Student: The target is a DUF2591 domain-containing protein from Pseudomonas, possibly just one domain of it: MIDLTFISGNITHDDLSSLKGISPSDQIDFLKEDMLQVEYCARLLLDVGWYPSFNINGAFQIRVIKNHHWEEPIFYSKAKTIDSLIEEIVEAQKIISKEA

The starting design is an 85-residue minibinder: SEEERLEIKRRMIEEVIRKIEEVIRLMEENGDDSNDYRTLRHMLEEWREALERYGRLPYSKALRHYGDTMEYLDSVLEELERRRQ

Computed backbone of the complex, before any changes:
């Protein structure tokens, strides 16, 4: 299981914490869009998913969306490992704290 | 208007579904059982669910997903064409 206790916002959707701490390629059947959604003040949303879903050549996409403007995320990054995913979520929360 | 955006959203979802179905048929005709084939089978299920609940999907998010999916489908079609040569 992946520890999400460092998440400071309100988790509204979570299919991410149930993943194992192993390579994404070894659990590809669980990797899909819309795996984590977290709401923060100032109409900020953290969104994490794997794209294309269930595709070994995909990657986690980490987005911070303000005012529902999905076409213009204020933070966007990709990660292909669990460790780098956690690093990018930490960076996303730093951006969120500066925007709030 | 909100009604116009809802109708456009529904049509986008229907178009994606038809396109995925078409690409799946082409892959099956070529005996393609790759990771992309499995991805498309799952995407079809996801988009069919999105159609059933299209009011829940925000318009700007639907527009982004539509663009991403169509770009991916184009890449799969290009790979299929290369294999035929």
């Amino acid at each position: 299981m992946i520890d999400l206790t460092f998440i400071s916002g309100n988790i509204t959707h979570d299919d991410l914490s149930s993943l194992k701490g192993i390579s994404p390629s070894d659990q590809i059947d669980f990797l899909k869009e819309d795996m984590l959604q977290v709401e923060y003040c100032a109409r900020l949303l953290l969104d994490v998913g794997w794209y294309p879903s269930f595709n070994i050549n995909g990657a986690f996409q980490i987005r911070v969306i303000k005012n529902h403007h999905w076409e213009e995320p204020i933070f966007y990054s990709k990660a292909k490992t669990i460790d780098s995913l956690i690093e990018e979520i930490v960076e996303a929360q730093k951006i969120i704290s500066k925007e709030a | 208007s909100e009604e116009e955006r809802l109708e456009i959203k529904r049509r986008m979802i229907e178009e994606v579904i038809r396109k995925i179905e078409e690409v799946i048929r082409l892959m099956e005709e070529n005996g393609d059982d790759s990771n992309d084939y499995r991805t498309l089978r799952h995407m079809l299920e996801e988009w069919r669910e999105a159609l059933e609940r299209y009011g829940r999907l925000p318009y700007s998010k639907a527009l982004r997903h539509y663009g991403d999916t169509m770009e991916y489908l184009d890449s799969v079609l290009e790979e299929l064409e290369r294999r035929r040569q």

How does it sit?

Tutor: All the structures and binding outcomes here are computed, not measured. The binder's second helix lies against target Tyr51 and the loop after it, through Ile56. Its third helix also meets that stretch and reaches target Asp34, His68 and Trp70.

Student: The first round is D68F. Binder Asp68, on the third helix, rests against target Tyr51 and hydrogen-bonds to it through the backbone. If this were the only difference from the start, would predicted binding remain the same?

Tutor: No, it would decrease, and no reliable pose emerges. A large nonpolar ring may fit poorly where a small charged side chain sits. The start remains the running best.

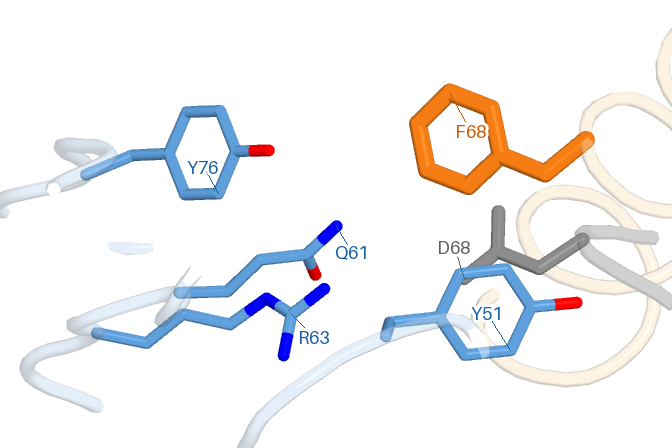
D68F near target Tyr51, Gln61, Arg63 and Tyr76, with the old side chain gray, the new one orange and target residues blue. Here and below, any dashes link polar atoms that lie close in one sampled model; the text goes by what most predictions agree on, which may be fewer bonds.

Student: Binder Glu46 lies near a like charge, target Glu33, while binder Leu63 has no consistent contact. Would one anticipate E46R+L63Y to bind less well than the running best?

Tutor: No, comparable binding is predicted, so neither replacement is kept. Reversing the charge might ease repulsion, but the pose is too uncertain to show a salt bridge.

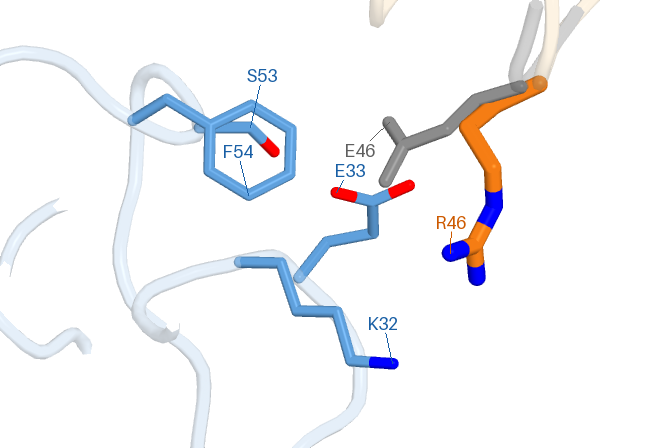
E46R near target Lys32, Glu33, Ser53 and Phe54.

Student: On the second helix, binder Asn35 hydrogen-bonds to the backbone of target Phe54 and Ile56, and binder Met43 leans on target Tyr51 and Pro52. Does N35R+M43W give the target a stronger partner?

Tutor: No, a weaker one is predicted, with no dependable placement. Lost hydrogen bonds or tryptophan's bulk could be responsible.

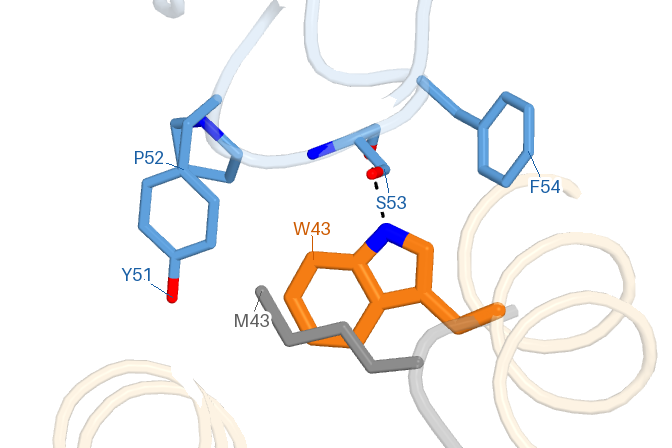
M43W near target Tyr51, Pro52, Ser53 and Phe54.

Student: Binder His65, on the third helix, only grazes target Glu33. With H65F alone, would binding remain the same?

Tutor: Yes, predicted binding stays about level, and histidine is retained. Phenylalanine just brushes target Tyr51 and Arg63, apparently trading one marginal contact for others.

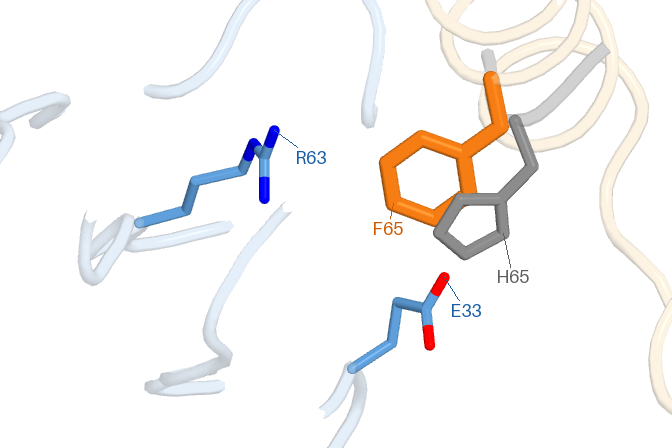
H65F near target Glu33 and Arg63.

Student: N35L+E46D changes the binder asparagine that holds the loop backbone and the glutamate near target Glu33. Would one anticipate poorer binding?

Tutor: Yes, weaker binding is expected, and the pose is unresolved. Leucine's side chain cannot hydrogen-bond, and aspartate keeps the negative charge, so the pair may lose an anchor without relieving repulsion.

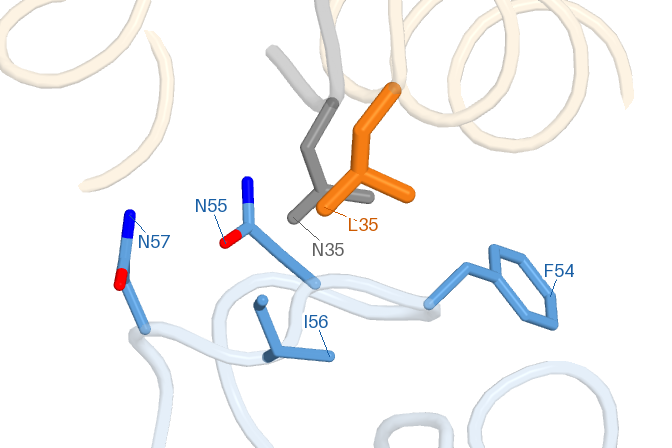
N35L near target Phe54, Asn55, Ile56 and Asn57.

Student: E46N+Y72F changes that glutamate along with binder Tyr72, which touches target Pro52 and hydrogen-bonds to target Asn55 from the third helix. Is this a stronger partner?

Tutor: No, it is predicted to be weaker, without a trustworthy pose. Losing the tyrosine hydroxyl may cost more than neutralizing position 46 gains, though their effects cannot be separated.

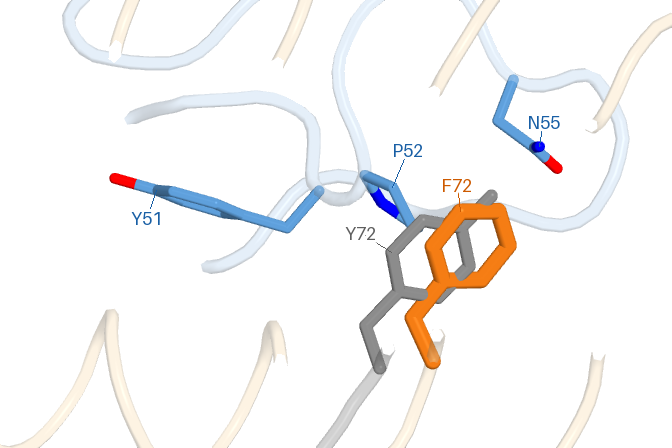
Y72F near target Tyr51, Pro52 and Asn55.

Student: Binder Ser60, on the third helix, hydrogen-bonds to the backbone of target His68. Would S60T+Y72N, which also replaces the tyrosine against target Pro52, leave binding unchanged?

Tutor: No, computed binding decreases, and the binder has no clear placement. Asparagine probably cannot cover the proline as a ring does, and threonine's extra methyl might crowd its neighbors.

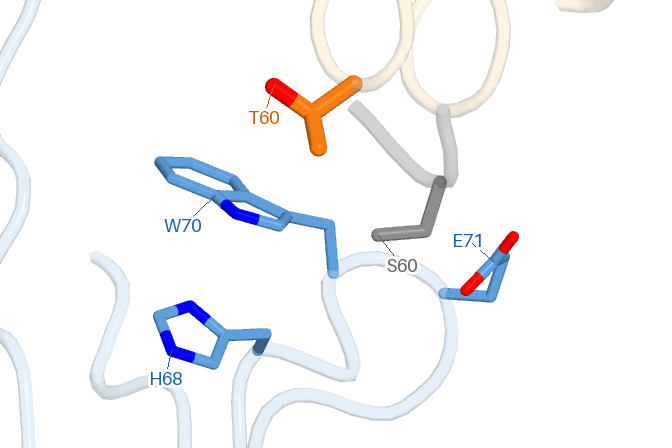
S60T near target His68, Trp70 and Glu71, with the variant laid onto the earlier design's pose.

Student: Binder Asn35 and Ser60 both hydrogen-bond to the target's backbone. Should one expect N35Q+S60M to bind less well?

Tutor: Yes, weaker binding is predicted, again without a settled pose. Hydrogen bonds need precise distances, so glutamine may reach too far, while methionine lacks serine's hydroxyl altogether.

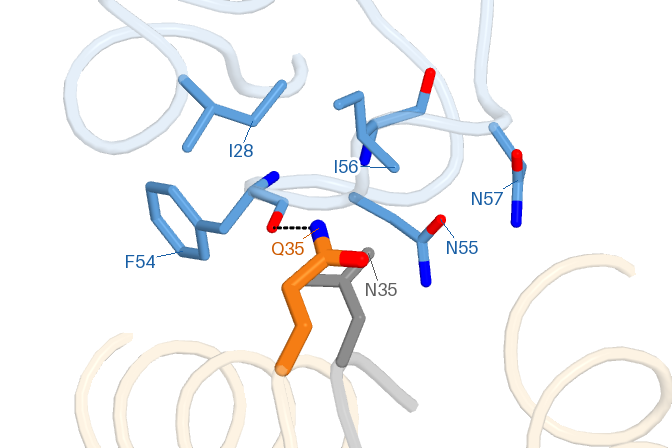
N35Q near target Ile28, Phe54, Asn55, Ile56 and Asn57.

Student: N35G alone removes the side chain that meets target Phe54, Asn55 and Ile56. Could you check whether that makes a stronger partner?

Tutor: The prediction is a weaker one, with no reliable pose, so the start is still the running best. This isolates position 35 and suggests that asparagine's particular length and hydrogen bonding matter in this design, consistent with the arginine, leucine and glutamine variants.

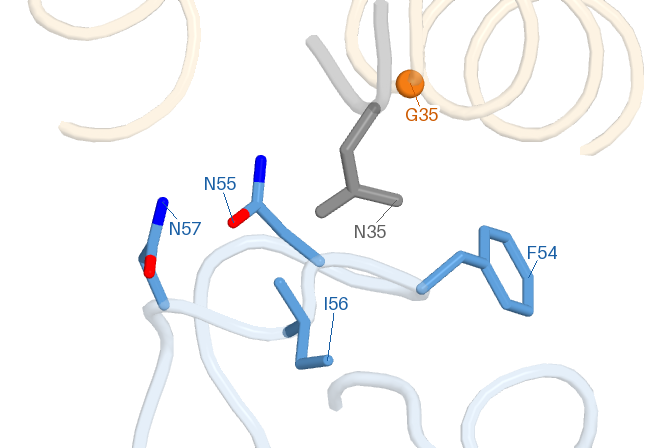
N35G near target Phe54, Asn55, Ile56 and Asn57.

Student: On the second helix, binder Thr39 hydrogen-bonds to target Asn55 and the Ser53 backbone, and binder His42 lies against target Phe54. If T39I+H42N were the only difference, would binding remain the same?

Tutor: No, predicted binding increases greatly, and this becomes the running best. Ile39 rests on target Asn55 without threonine's hydrogen bonds, and Asn42 still touches Phe54. Elsewhere, binder Lys9 gains a salt bridge to target Glu71, binder Ser60 settles against that glutamate, and binder Glu46 hydrogen-bonds to target Ser53. The binder loses Asn35's packing and Asp36's hydrogen bond with target Asn55, plus Met43's contact with target Tyr51. Such scattered changes suggest that the binder reseats itself, though neither replacement can take sole credit.

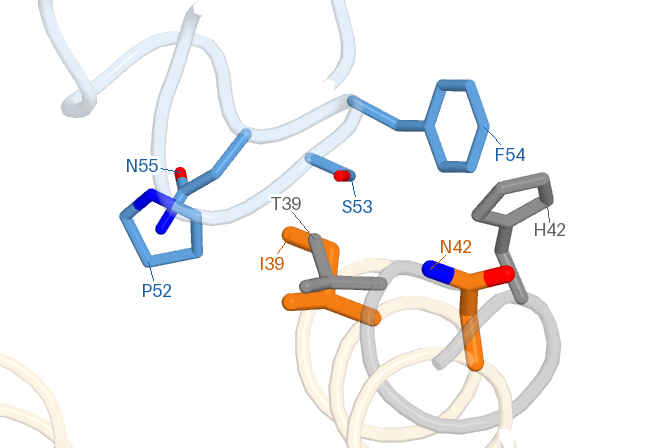
T39I+H42N near target Pro52, Ser53, Phe54 and Asn55.

Student: Binder Met43 now touches target Pro52, and binder Ser60 touches target Glu71. Would one anticipate M43I+S60A to bind less well?

Tutor: Yes, far weaker binding is predicted, and the pair is dropped. No dependable pose shows why. Branched isoleucine may not reach the proline as flexible methionine does, but alanine's share is unknown.

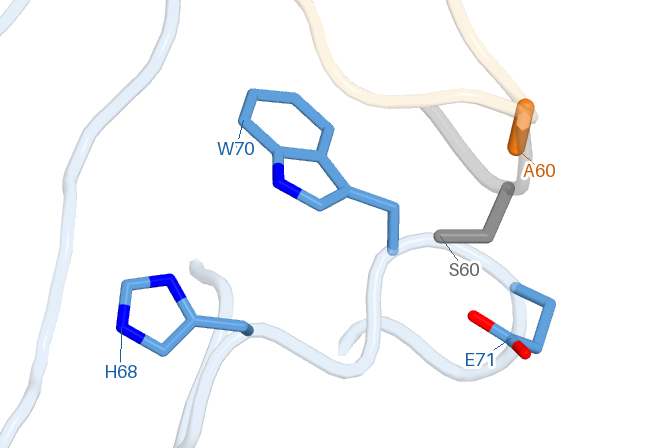
S60A near target His68, Trp70 and Glu71.

Student: In the running best, binder His65 hydrogen-bonds to target Glu33 and Gln61 and presses against Glu33 and Tyr51. Does H65F make a stronger partner here?

Tutor: No, a far weaker one is predicted, with its placement uncertain. The same replacement is neutral when histidine hardly engages the target. Here it removes hydrogen bonds that phenylalanine cannot make, which probably explains the difference.

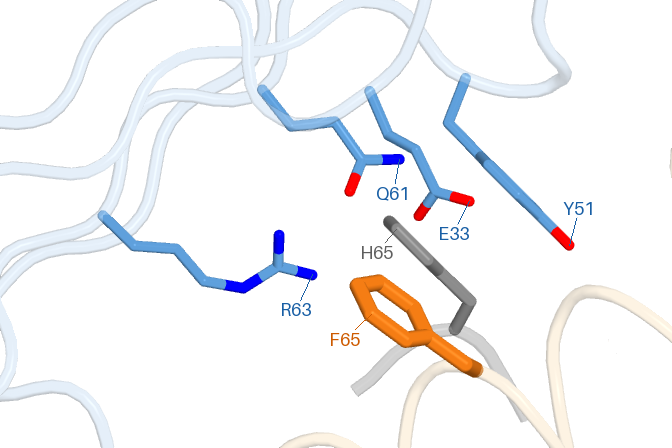
H65F near target Glu33, Tyr51, Gln61 and Arg63, with the variant laid onto the earlier design's pose.

Student: Binder Arg38 has no lasting contact. Binder Arg64, on the third helix, forms salt bridges with target Glu33, Asp34 and Asp47, and lies against target Trp70 and the like-charged Arg63. Would R38Q+R64I leave binding unchanged?

Tutor: No, modelled binding falls sharply, and no clear pose remains. Losing Arg64 is the likelier cause, since isoleucine cannot pair with that acidic cluster, although this round does not isolate it.

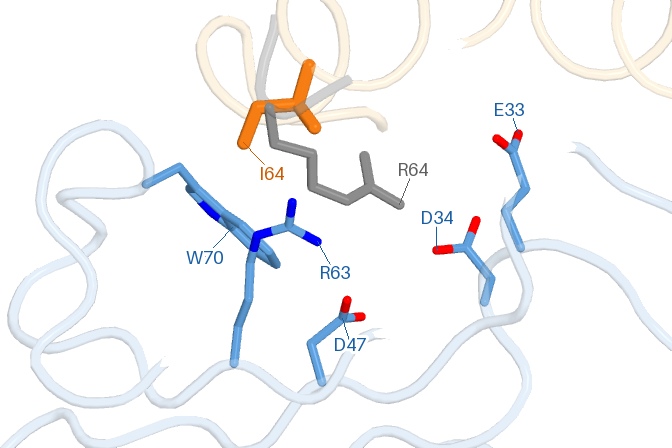
R64I near target Glu33, Asp34, Asp47, Arg63 and Trp70.

Student: Binder Asn42 touches target Phe54, while binder Lys61 pairs with target Asp34 and lies on Trp70. Would one anticipate weaker binding from N42Y+K61N?

Tutor: No, comparable binding is expected, so the running best stands. Tyr42 covers target Ser53 and Phe54, and binder Ile39 also reaches Phe54. Asn61 keeps the Trp70 contact but has no salt bridge, while binder Ser60 loses target Glu71 and binder His65 loses its bond to target Gln61. Gains and losses may cancel.

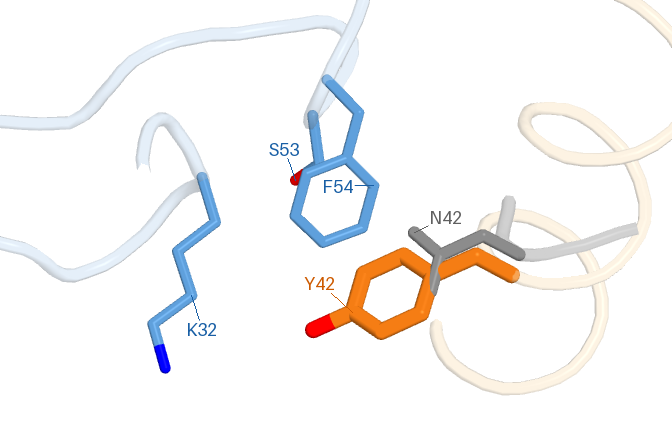
N42Y near target Lys32, Ser53 and Phe54.

Student: Binder Leu57, early in the third helix, makes no regular contact with the target. Could you check whether L57E gives a stronger partner?

Tutor: Yes, a far stronger one is predicted, and it becomes the running best. Glu57 hydrogen-bonds to target His68 and Trp70 and nestles against both. Their rings carry NH groups, so a carboxylate plausibly supplies acceptors that leucine lacks. Binder Ile39 also gains contact with target Phe54, and binder Ser60 hydrogen-bonds to target Glu71.

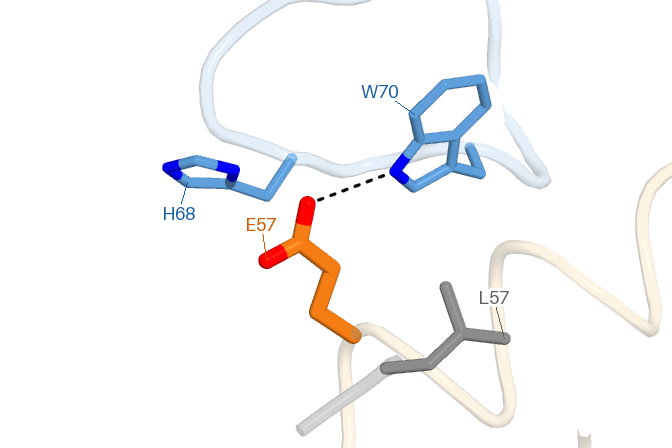
L57E near target His68 and Trp70, with the old binder laid onto the new pose.

Student: So binder Ser60 now bonds to target Glu71, and binder Asn42 still touches target Phe54. If N42Y+S60A were the only difference, would binding remain the same?

Tutor: No, predicted binding increases, and both are carried forward. Tyr42 spreads over target Ser53 and Phe54, while Ala60 touches Glu71 without the hydrogen bond. That target glutamate gains a salt bridge from binder Arg56 and packing from Lys9, but loses binder Leu63. Hydrogen bonds from binder Glu46 to target Ser53 and binder His65 to target Gln61 also disappear. Broader loop coverage and the added charge pair may outweigh these losses, with Lys61 retained this time.

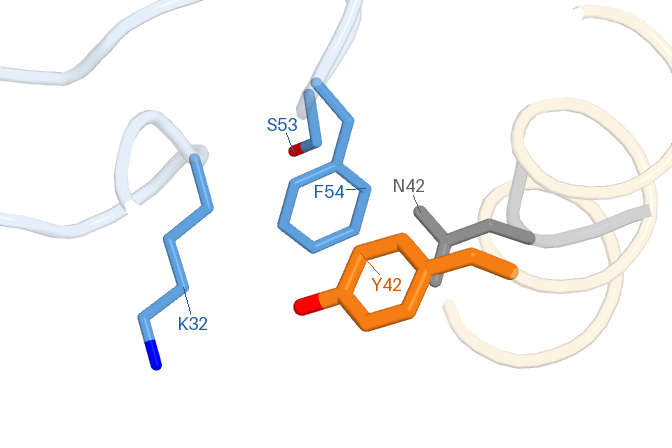
N42Y near target Lys32, Ser53 and Phe54.

Student: Which design is best overall?

Tutor: The one carrying T39I+H42Y+L57E+S60A. It is predicted to bind far better than the start, with a confidently modelled interface: SEEERLEIKRRMIEEVIRKIEEVIRLMEENGDDSNDYRILRYMLEEWREALERYGREPYAKALRHYGDTMEYLDSVLEELERRRQ

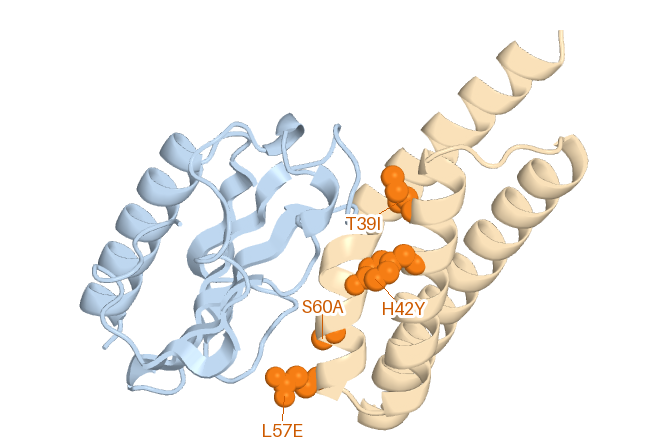
The whole final complex, with the target pale blue, the binder pale orange and side chains that differ from the start as orange spheres.

Student: What does this target want from a binder?

Tutor: The predictions favor nonpolar and aromatic side chains over the target's Pro52 to Asn55 loop, supplied by binder Ile39, Tyr42, Met43 and Tyr72. Beside it, target Tyr51 takes hydrogen bonds from binder Trp47 and Thr69 and packing from His65 and Asp68.

Around that center, they favor matched polar partners. Binder Lys61 and Arg64 meet target Asp34, with Arg64 also reaching Asp47. Binder Asp68 meets target Gln61 and Lys78, and binder Glu57 bonds to target His68 and Trp70. Binder Lys9 and Arg56 pair with target Glu71, beside a small residue at binder position 60.

They disfavor phenylalanine at binder position 68, or at 65 once histidine is engaged. Replacing Asn35 is unfavorable in the starting design, although it is not among the final contacts. Paired replacements also suggest caution about giving up Met43, Arg64 or Tyr72, and no variant that alters Glu46 improves predicted binding, despite its like-charged neighbor.